# A Nanobody on an AraC Family Regulator, One Swap at a Time

The target is an AraC family transcriptional regulator from Bacteria, one of a large group of proteins that control genes by binding DNA. The chain modelled here may be only one domain of it.

Target sequence: MSAELLIAERFALDDLSFVEMVVWQLEAPVAGCEHALKYRLAYVIEGRCVVRYDNEAGKGDHRHIGGREMQYTFRSLDALQIDFWSDVSEREARK

The site combines two kinds of surface. One is greasy: F11 and L13 on strands, and I82 and W85 on a helix. The other is polar and mostly acidic, with D83, D87, E90 and E92 along the helical part, while R75 in a loop and R63 on a strand add positive charge.

The binder is a nanobody, a single antibody domain that reaches its target through three loops, CDR1, CDR2 and CDR3. Residues of both proteins are numbered sequentially along the chains shown.

Starting binder sequence: QVQLVESGGGLVQPGRSLRLSCAASGYGGRIYVMAWYRQAPGKQRELVASITIFGATDYADSVKGRFTISRDNGKNTVYLQMNSLKPEDTAVYYCNVFGSNYWGQGTQVTVSS

A model of the two together, with the target as the first chain:
């Protein structure tokens, strides 16, 4: 299955935290999804992943917040980024 | 003290355009997501458009293709270009930083012939 890399970025937010975003466009739907964007967006503080959005495990679109896993309703690549950065923004405000 | 100041509202005829601005001040860190909301009389406040620090945007279906959100990260300012205005766009428009509970006074937009 061929894939096109759309996003591969890593951003340090400070000395102890960073964001990593990887998004691929597939030629067929991602396993467990009705769309063809395979992704992993992660917010990490002191080596711990605090927020993660991914669909790589064949379980469809999922959102992980502080160890809790929940189903995520995918709307678009842009909406995914908004949703992820909104969670990051909320957690950054609590630091 | 965190402040959000909206401006650029007014009374305009249907089909015309307005550009709203919102300046955020007093925020102690980077602002990752900014958004515009609106509230019409007797209705709940609704999300209109949002934008990340890197420029990804999302829009309510009712404004797609007519409204454009943008931001100037150096000024912590968000803009809303509103084209092809309709009477149903009449509302008080507010900006907000996601993850905060701070709201400004808003700016009134009235679309009427």
């Amino acid at each position: 299955m061929s894939a096109e890399l759309l996003i591969a970025e890593r951003f340090a937010l400070d000395d102890l935290s960073f964001v990593e975003m990887v998004v691929w466009q597939l030629e067929a739907p991602v396993a467990g999804c009705e769309h063809a964007l395979k992704y992993r967006l992660a917010y990490v503080i002191e080596g711990r992943c605090v927020v993660r959005y991914d669909n790589e495990a064949g379980k469809g679109d999922h959102r992980h917040i502080g160890g809790r896993e929940m189903q995520y309703t995918f709307r678009s690549l842009d909406a995914l980024q908004i949703d992820f950065w909104s969670d990051v923004s909320e957690r950054e405000a609590r630091k | 003290q965190v402040q959000l100041v909206e401006s650029g509202g007014g009374l305009v005829q249907p089909g015309r355009s307005l550009r709203l601005s919102c300046a955020a001040s007093g925020y102690g860190g980077r602002i990752y997501v900014m958004a515009w909301y609106r509230q019409a009389p007797g209705k709940q406040r609704e999300l209109v458009a949002s934008i990340t620090i890197f420029g990804a945007t999302d829009y309510a279906d009712s404004v797609k293709g007519r409204f454009t959100i943008s931001r100037d990260n150096g000024k912590n300012t968000v803009y809303l270009q509103m084209n092809s205005l309709k009477p149903e766009d009449t509302a008080v428009y507010y900006c907000n930083v996601f993850g905060s509970n701070y709201w400004g006074q808003g700016t009134q937009v009235t679309v009427s012939s």

In the starting design, Y32 and V33 of CDR1 and T52 and F54 of CDR2 gather around the target's W85. S50 and T52 rest against I82, and A56 lies on Q81. R30 hydrogen-bonds to the backbone of L13, D58 forms a salt bridge with R75, and F98 in CDR3 sits against S86 while its own backbone hydrogen-bonds to S89.

No binding was measured: the structures and the effects described here are all computed by a model.

## R to I at position 30 with V to I at position 33

Both swaps fall in CDR1, one at the arginine that reaches L13's backbone and one at the valine against W85. The pair is computed to be strongly unfavorable, so the starting design stays in place. The model no longer settles on a placement for the binder, leaving no new contacts to read. Isoleucine cannot make the side-chain hydrogen bond that R30 made, which may contribute, but the swaps came together and neither can be blamed alone.

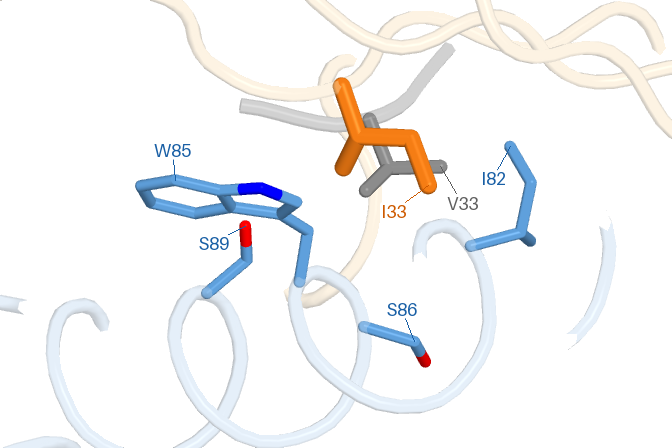
The V to I swap at position 33, with the old side chain in gray, the new one in orange and the target's I82, W85, S86 and S89 in blue. Only one of the repeated predictions is pictured each time, with dashes for its possible hydrogen bonds; the description keeps to bonds found in a majority of the models.

## G to R at position 99

G99 is in CDR3, close to the target's E90 and A93 but with no side chain to offer them. Putting arginine here is computed to be favorable, and this variant becomes the best design so far. R99 forms a salt bridge with D83 and lies against S86. Elsewhere, Y32 gains a hydrogen bond to E92, V33 reaches I82 and T52 reaches Q81, while D58 leaves A79 and F98 loses its backbone hydrogen bond to S89. The likely reason for the gain is charge: a positive side chain now faces an acidic patch.

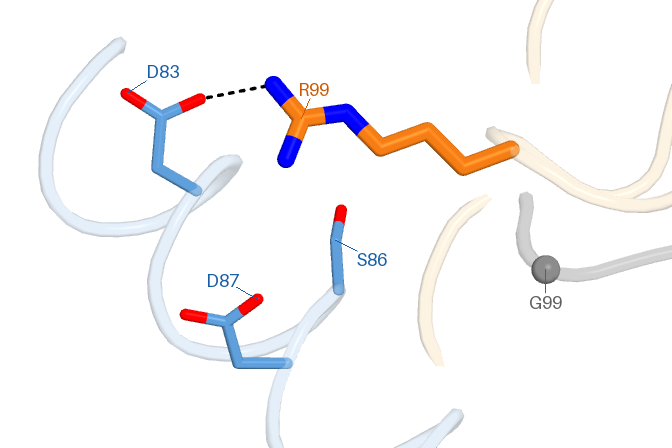
The G to R swap at position 99, shown with the target's D83, S86 and D87.

## V to D at position 33

V33 now touches both I82 and W85. Aspartate in its place is computed to be very unfavorable, and the swap is dropped. The model finds no placement it trusts for this variant. A plausible reason is that a charged side chain is a poor match for the greasy surface that valine was covering.

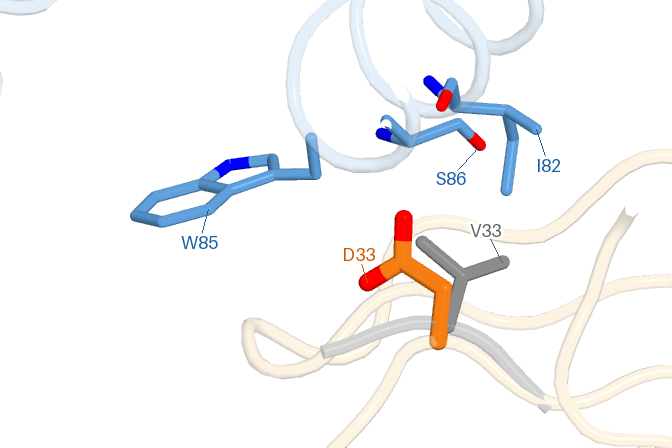
The V to D swap at position 33, with the variant laid onto the earlier design's pose beside the target's I82, W85 and S86.

## T to M at position 52 with F to W at position 98

T52, in CDR2, touches Q81, I82 and W85; F98, in CDR3, touches I82 and S86. Swapping both is computed to be unfavorable by a wide margin, so the best design so far is unchanged. M52 keeps I82 and W85 but loses Q81. W98 keeps S86 and adds a hydrogen bond to it, but leaves I82, and V33 loses I82 as well. These are modest changes beside so large a predicted drop, so the contacts do not fully explain it, and the two swaps cannot be separated.

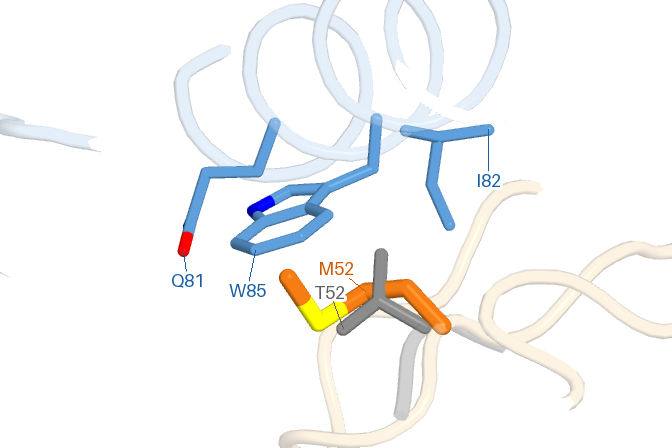
The T to M swap at position 52, shown with the target's Q81, I82 and W85.

## Y to S at position 32 with T to S at position 57

Y32 is a hub of CDR1, lying against L13, W85, S89 and E92 and hydrogen-bonding to E92. T57, in CDR2, only just comes near D78. The double swap is computed to be highly unfavorable and is not kept. Again the model commits to no placement. Serine is far too small to replace tyrosine's broad aromatic contact, which is probably much of the trouble, though the pairing with T57S leaves that unproven here.

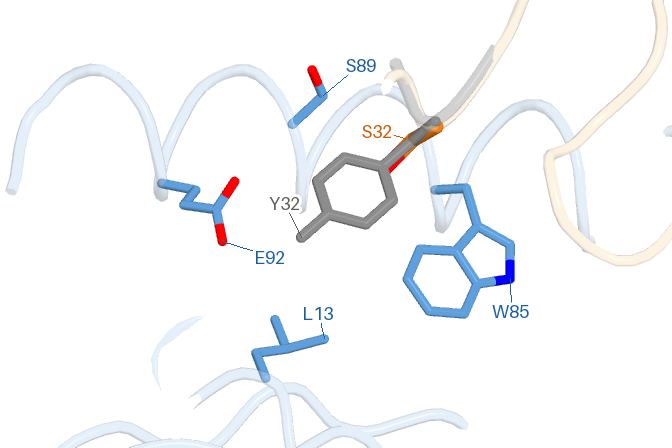
The Y to S swap at position 32, with the variant laid onto the earlier design's pose beside the target's L13, W85, S89 and E92.

## S to M at position 50

S50 is a small CDR2 residue resting on I82. Methionine here is computed to be unfavorable, and the best design so far keeps its serine. M50 still rests on I82, and its neighbor I53 gains W85. The losses are in CDR1: R30 gives up its hydrogen bond to L13's backbone, Y32 its hydrogen bond to E92, and V33 its contact with I82. The larger side chain may be displacing neighbors that serine leaves undisturbed.

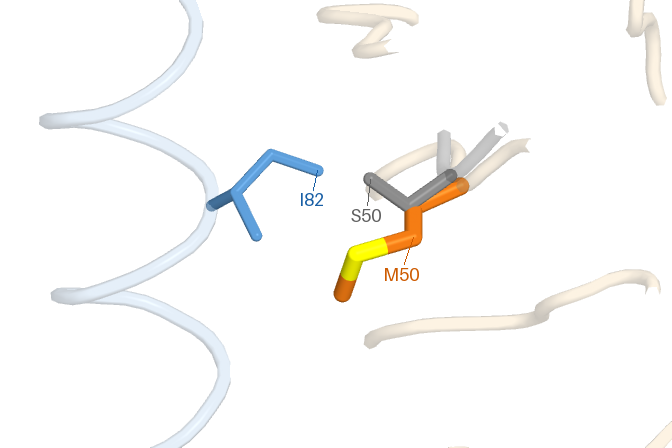
The S to M swap at position 50, shown with the target's I82.

## R to Y at position 99

This swap replaces the CDR3 arginine that pairs with D83 and lies on S86. Tyrosine is computed to be sharply unfavorable, so R99 remains. The model gives no dependable placement for the variant. Tyrosine brings size and an aromatic ring but no positive charge, and that missing charge is the likeliest problem beside D83.

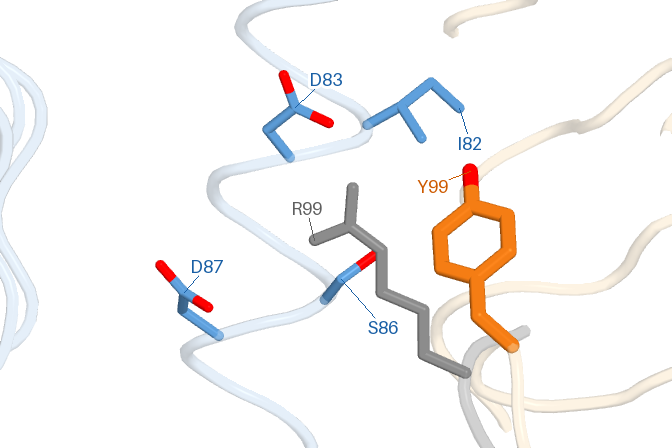
The R to Y swap at position 99, with the variant laid onto the earlier design's pose beside the target's I82, D83, S86 and D87.

## A to V at position 56 with F to P at position 98

A56, in CDR2, touches Q81, and F98, in CDR3, touches I82 and S86. Together these swaps are computed to be favorable, and the variant carrying both becomes the best design so far. V56 keeps Q81 and adds D78, while P98 has little more than a glancing contact with S86. Around them, R30 gains a salt bridge with E92, D58 regains A79 and R99 reaches E90; V33 loses I82 and T52 loses Q81. Valine's slightly larger side chain may account for the added contact with D78, but the pair alone cannot show how the benefit is shared.

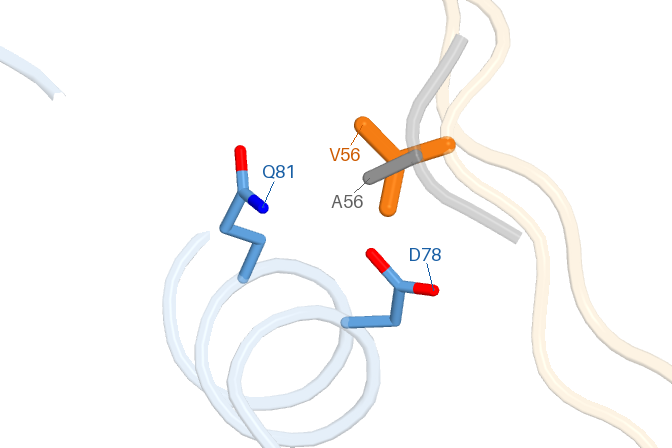
The A to V swap at position 56, shown with the target's D78 and Q81.

## R to S at position 30

R30 now does several things at once: it hydrogen-bonds to L13's backbone, lies against L13 and forms a salt bridge with E92. Swapping it for serine is computed to be neither favorable nor unfavorable to any clear degree, and the arginine stays. S30 makes no lasting contact with the target, and Y32 loses its hydrogen bond to E92. Why so many lost contacts cost so little in the prediction is not clear from the structure.

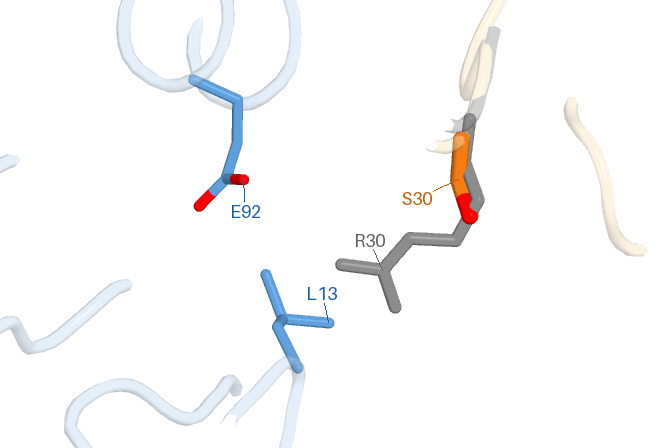
The R to S swap at position 30, shown with the target's L13 and E92.

## R to Q at position 99

In the best design so far, R99 forms a salt bridge with D87 and lies against S86 and E90, although the target's R63, also positive, is close by. Glutamine is computed to be unfavorable here, so the swap is set aside. Q99 keeps only E90, and R30 loses its salt bridge with E92. Glutamine is polar but uncharged, so it cannot replace the salt bridge, and this probably outweighs any relief from being near R63.

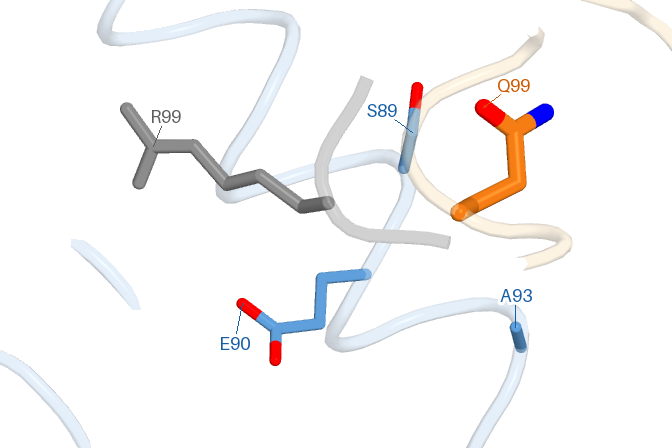
The R to Q swap at position 99, with the old binder laid onto the new pose beside the target's S89, E90 and A93.

## R to K at position 30

Lysine keeps the positive charge of R30 in a different side chain. The swap is computed to be close to neutral, and R30 is retained. K30 comes only loosely near E92, and the contacts with L13 disappear. As with serine, the visible losses are not matched by a clear predicted penalty.

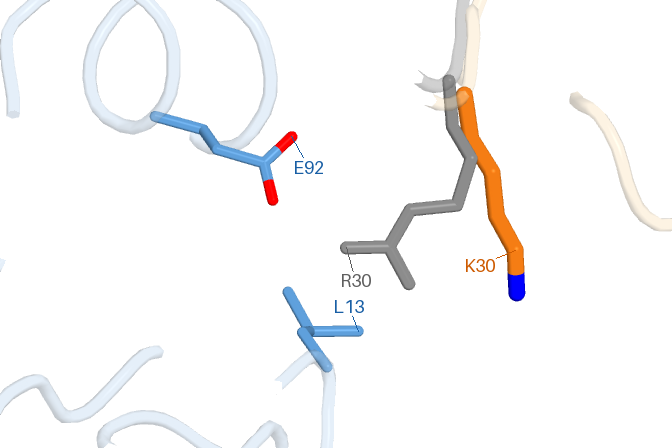
The R to K swap at position 30, shown with the target's L13 and E92.

## Y to V at position 32

This swap tests Y32 on its own, trading the aromatic ring for a small greasy side chain. It is computed to be unfavorable, and tyrosine stays. V32 holds on to W85 but loses L13, S89 and E92, and R30 loses all its listed contacts with L13 and E92. Valine is probably too small to span the surface that tyrosine covers, and it has no polar group for E92.

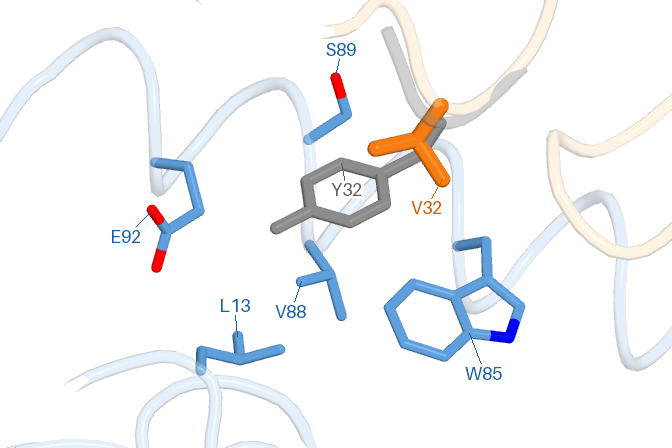
The Y to V swap at position 32, shown with the target's L13, W85, V88, S89 and E92.

## V to A at position 56

Here position 56 returns to its original alanine while P98 stays. The swap is computed to be unfavorable, so V56 is kept. A56 touches Q81 but not D78, and R30 loses L13 and its salt bridge with E92. This isolates valine's part in the earlier pair: with proline at 98, valine is predicted to be better than alanine, probably because it fills a little more space.

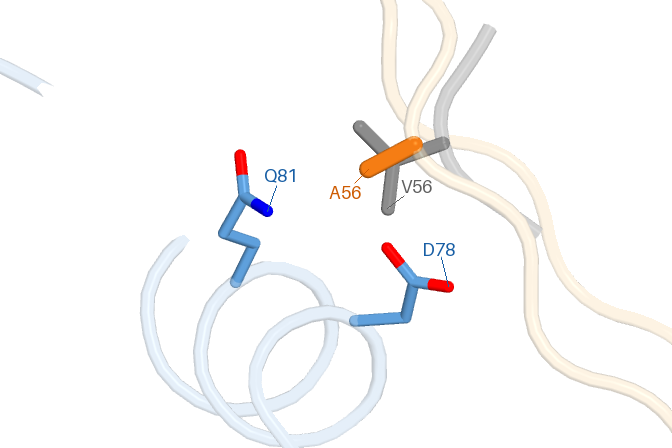
The V to A swap at position 56, shown with the target's D78 and Q81.

## V to K at position 56

With D78 nearby, a positive side chain might seem attractive. Lysine is nevertheless computed to be unfavorable, and valine remains. K56 touches Q81, loses D78 and forms no salt bridge in the model, while R30 loses its contact with L13. An acidic neighbor helps a lysine only if the two actually meet, which may be why the added charge brings no benefit.

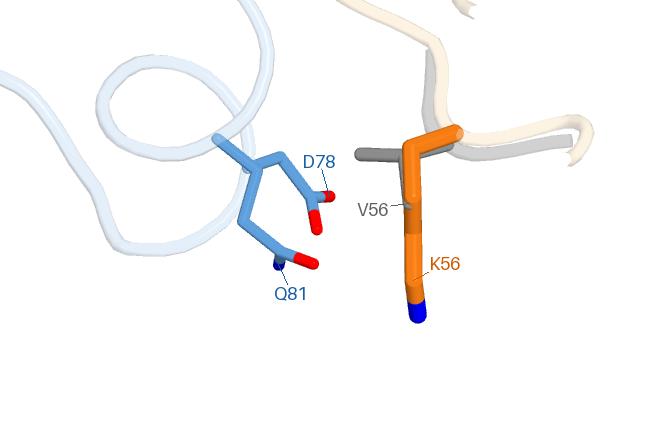
The V to K swap at position 56, shown with the target's D78 and Q81.

## V to W at position 56

Tryptophan is the largest side chain tried at this position. It too is computed to be unfavorable, leaving the best design so far as it was. W56 keeps Q81 and reaches M21 and W85, but gives up D78. It touches more of the target than valine does, so the contacts do not explain the result; the bulk may simply fit poorly.

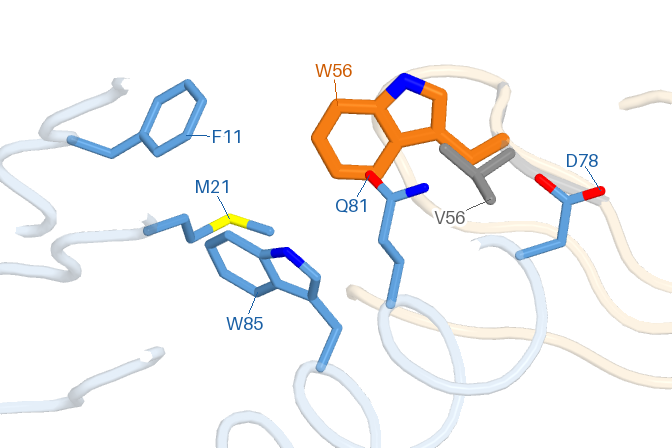
The V to W swap at position 56, shown with the target's F11, M21, D78, Q81 and W85.

## F to L at position 54

F54, in CDR2, lies against F11 and W85. Leucine in its place is computed to be favorable, and this variant becomes the best design so far. L54 keeps both contacts, and neighboring I53 now also reaches W85. In exchange, R30 loses L13 packing and its salt bridge with E92, and Y32 loses its hydrogen bond to E92. Leucine is greasy but smaller than phenylalanine, which may make room for I53 to join in.

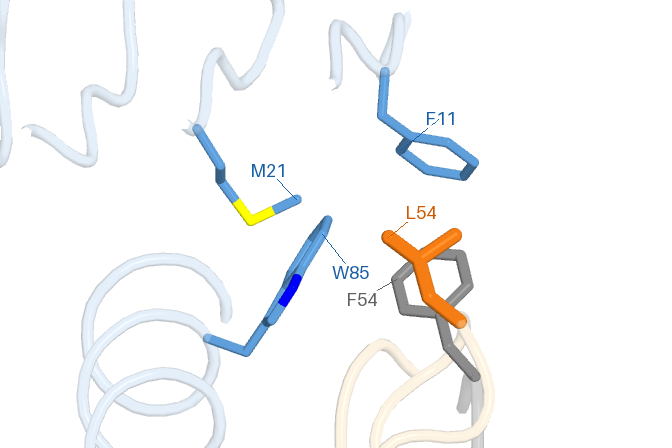
The F to L swap at position 54, shown with the target's F11, M21 and W85.

## D to R at position 58

D58, in CDR2, forms a salt bridge with the target's R75. Reversing its charge is computed to be severely unfavorable, and D58 stays. R58 sits near R75 and touches A79. Other residues gain contacts: Y32 reaches V88 and hydrogen-bonds to E92, and R99 pairs with D83. These do not rescue the prediction, probably because a salt bridge has become a meeting of two positive charges.

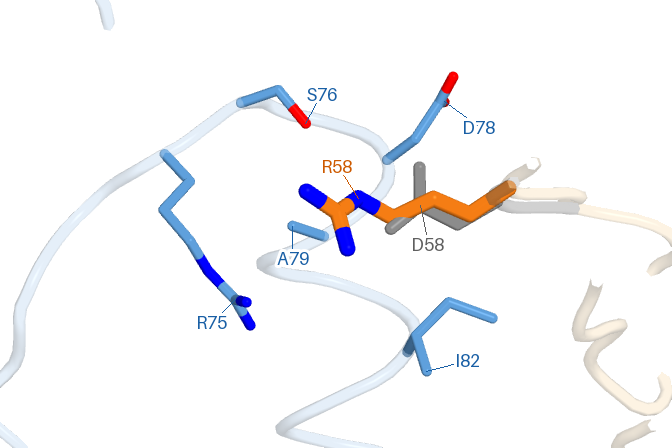
The D to R swap at position 58, shown with the target's R75, S76, D78, A79 and I82.

## The final design

The overall best is the variant carrying G99R, A56V, F98P and F54L, and it is predicted to be far better than the start.

Final binder sequence: QVQLVESGGGLVQPGRSLRLSCAASGYGGRIYVMAWYRQAPGKQRELVASITILGVTDYADSVKGRFTISRDNGKNTVYLQMNSLKPEDTAVYYCNVPRSNYWGQGTQVTVSS

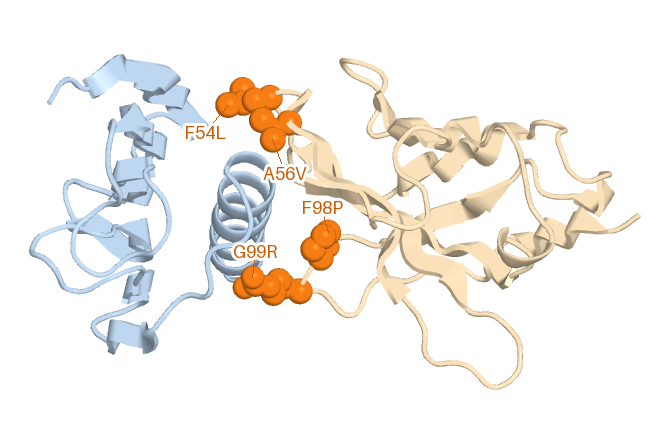
The whole final complex, with the target in pale blue, the binder in pale orange and the side chains that differ from the start as orange spheres.

## What this target wants from a binder

The predictions favor a greasy center edged by well-placed charges. Around F11, I82 and W85, they favor leucine at 54, with I53 beside it, and a small serine at 50. Position 33 suits valine; aspartate fares very badly there, and isoleucine was tried only alongside a change at 30. Position 32 favors tyrosine, whose broad ring spans L13, W85, S89 and E92.

Charge matters most at two places. Position 99 favors arginine, facing D83 and D87, over glycine, glutamine or tyrosine. Position 58 favors an acid opposite R75, and a positive side chain there is best avoided. Position 30 is more tolerant: serine and lysine are predicted to do about as well as arginine.

Position 56 favors valine over something smaller, larger or charged. Doubt remains at 98, where proline was tried only together with V56, and at 52, where methionine was tried only together with a tryptophan at 98. The broadest lesson is that counting contacts is not enough: some variants gain contacts and are still predicted to be worse.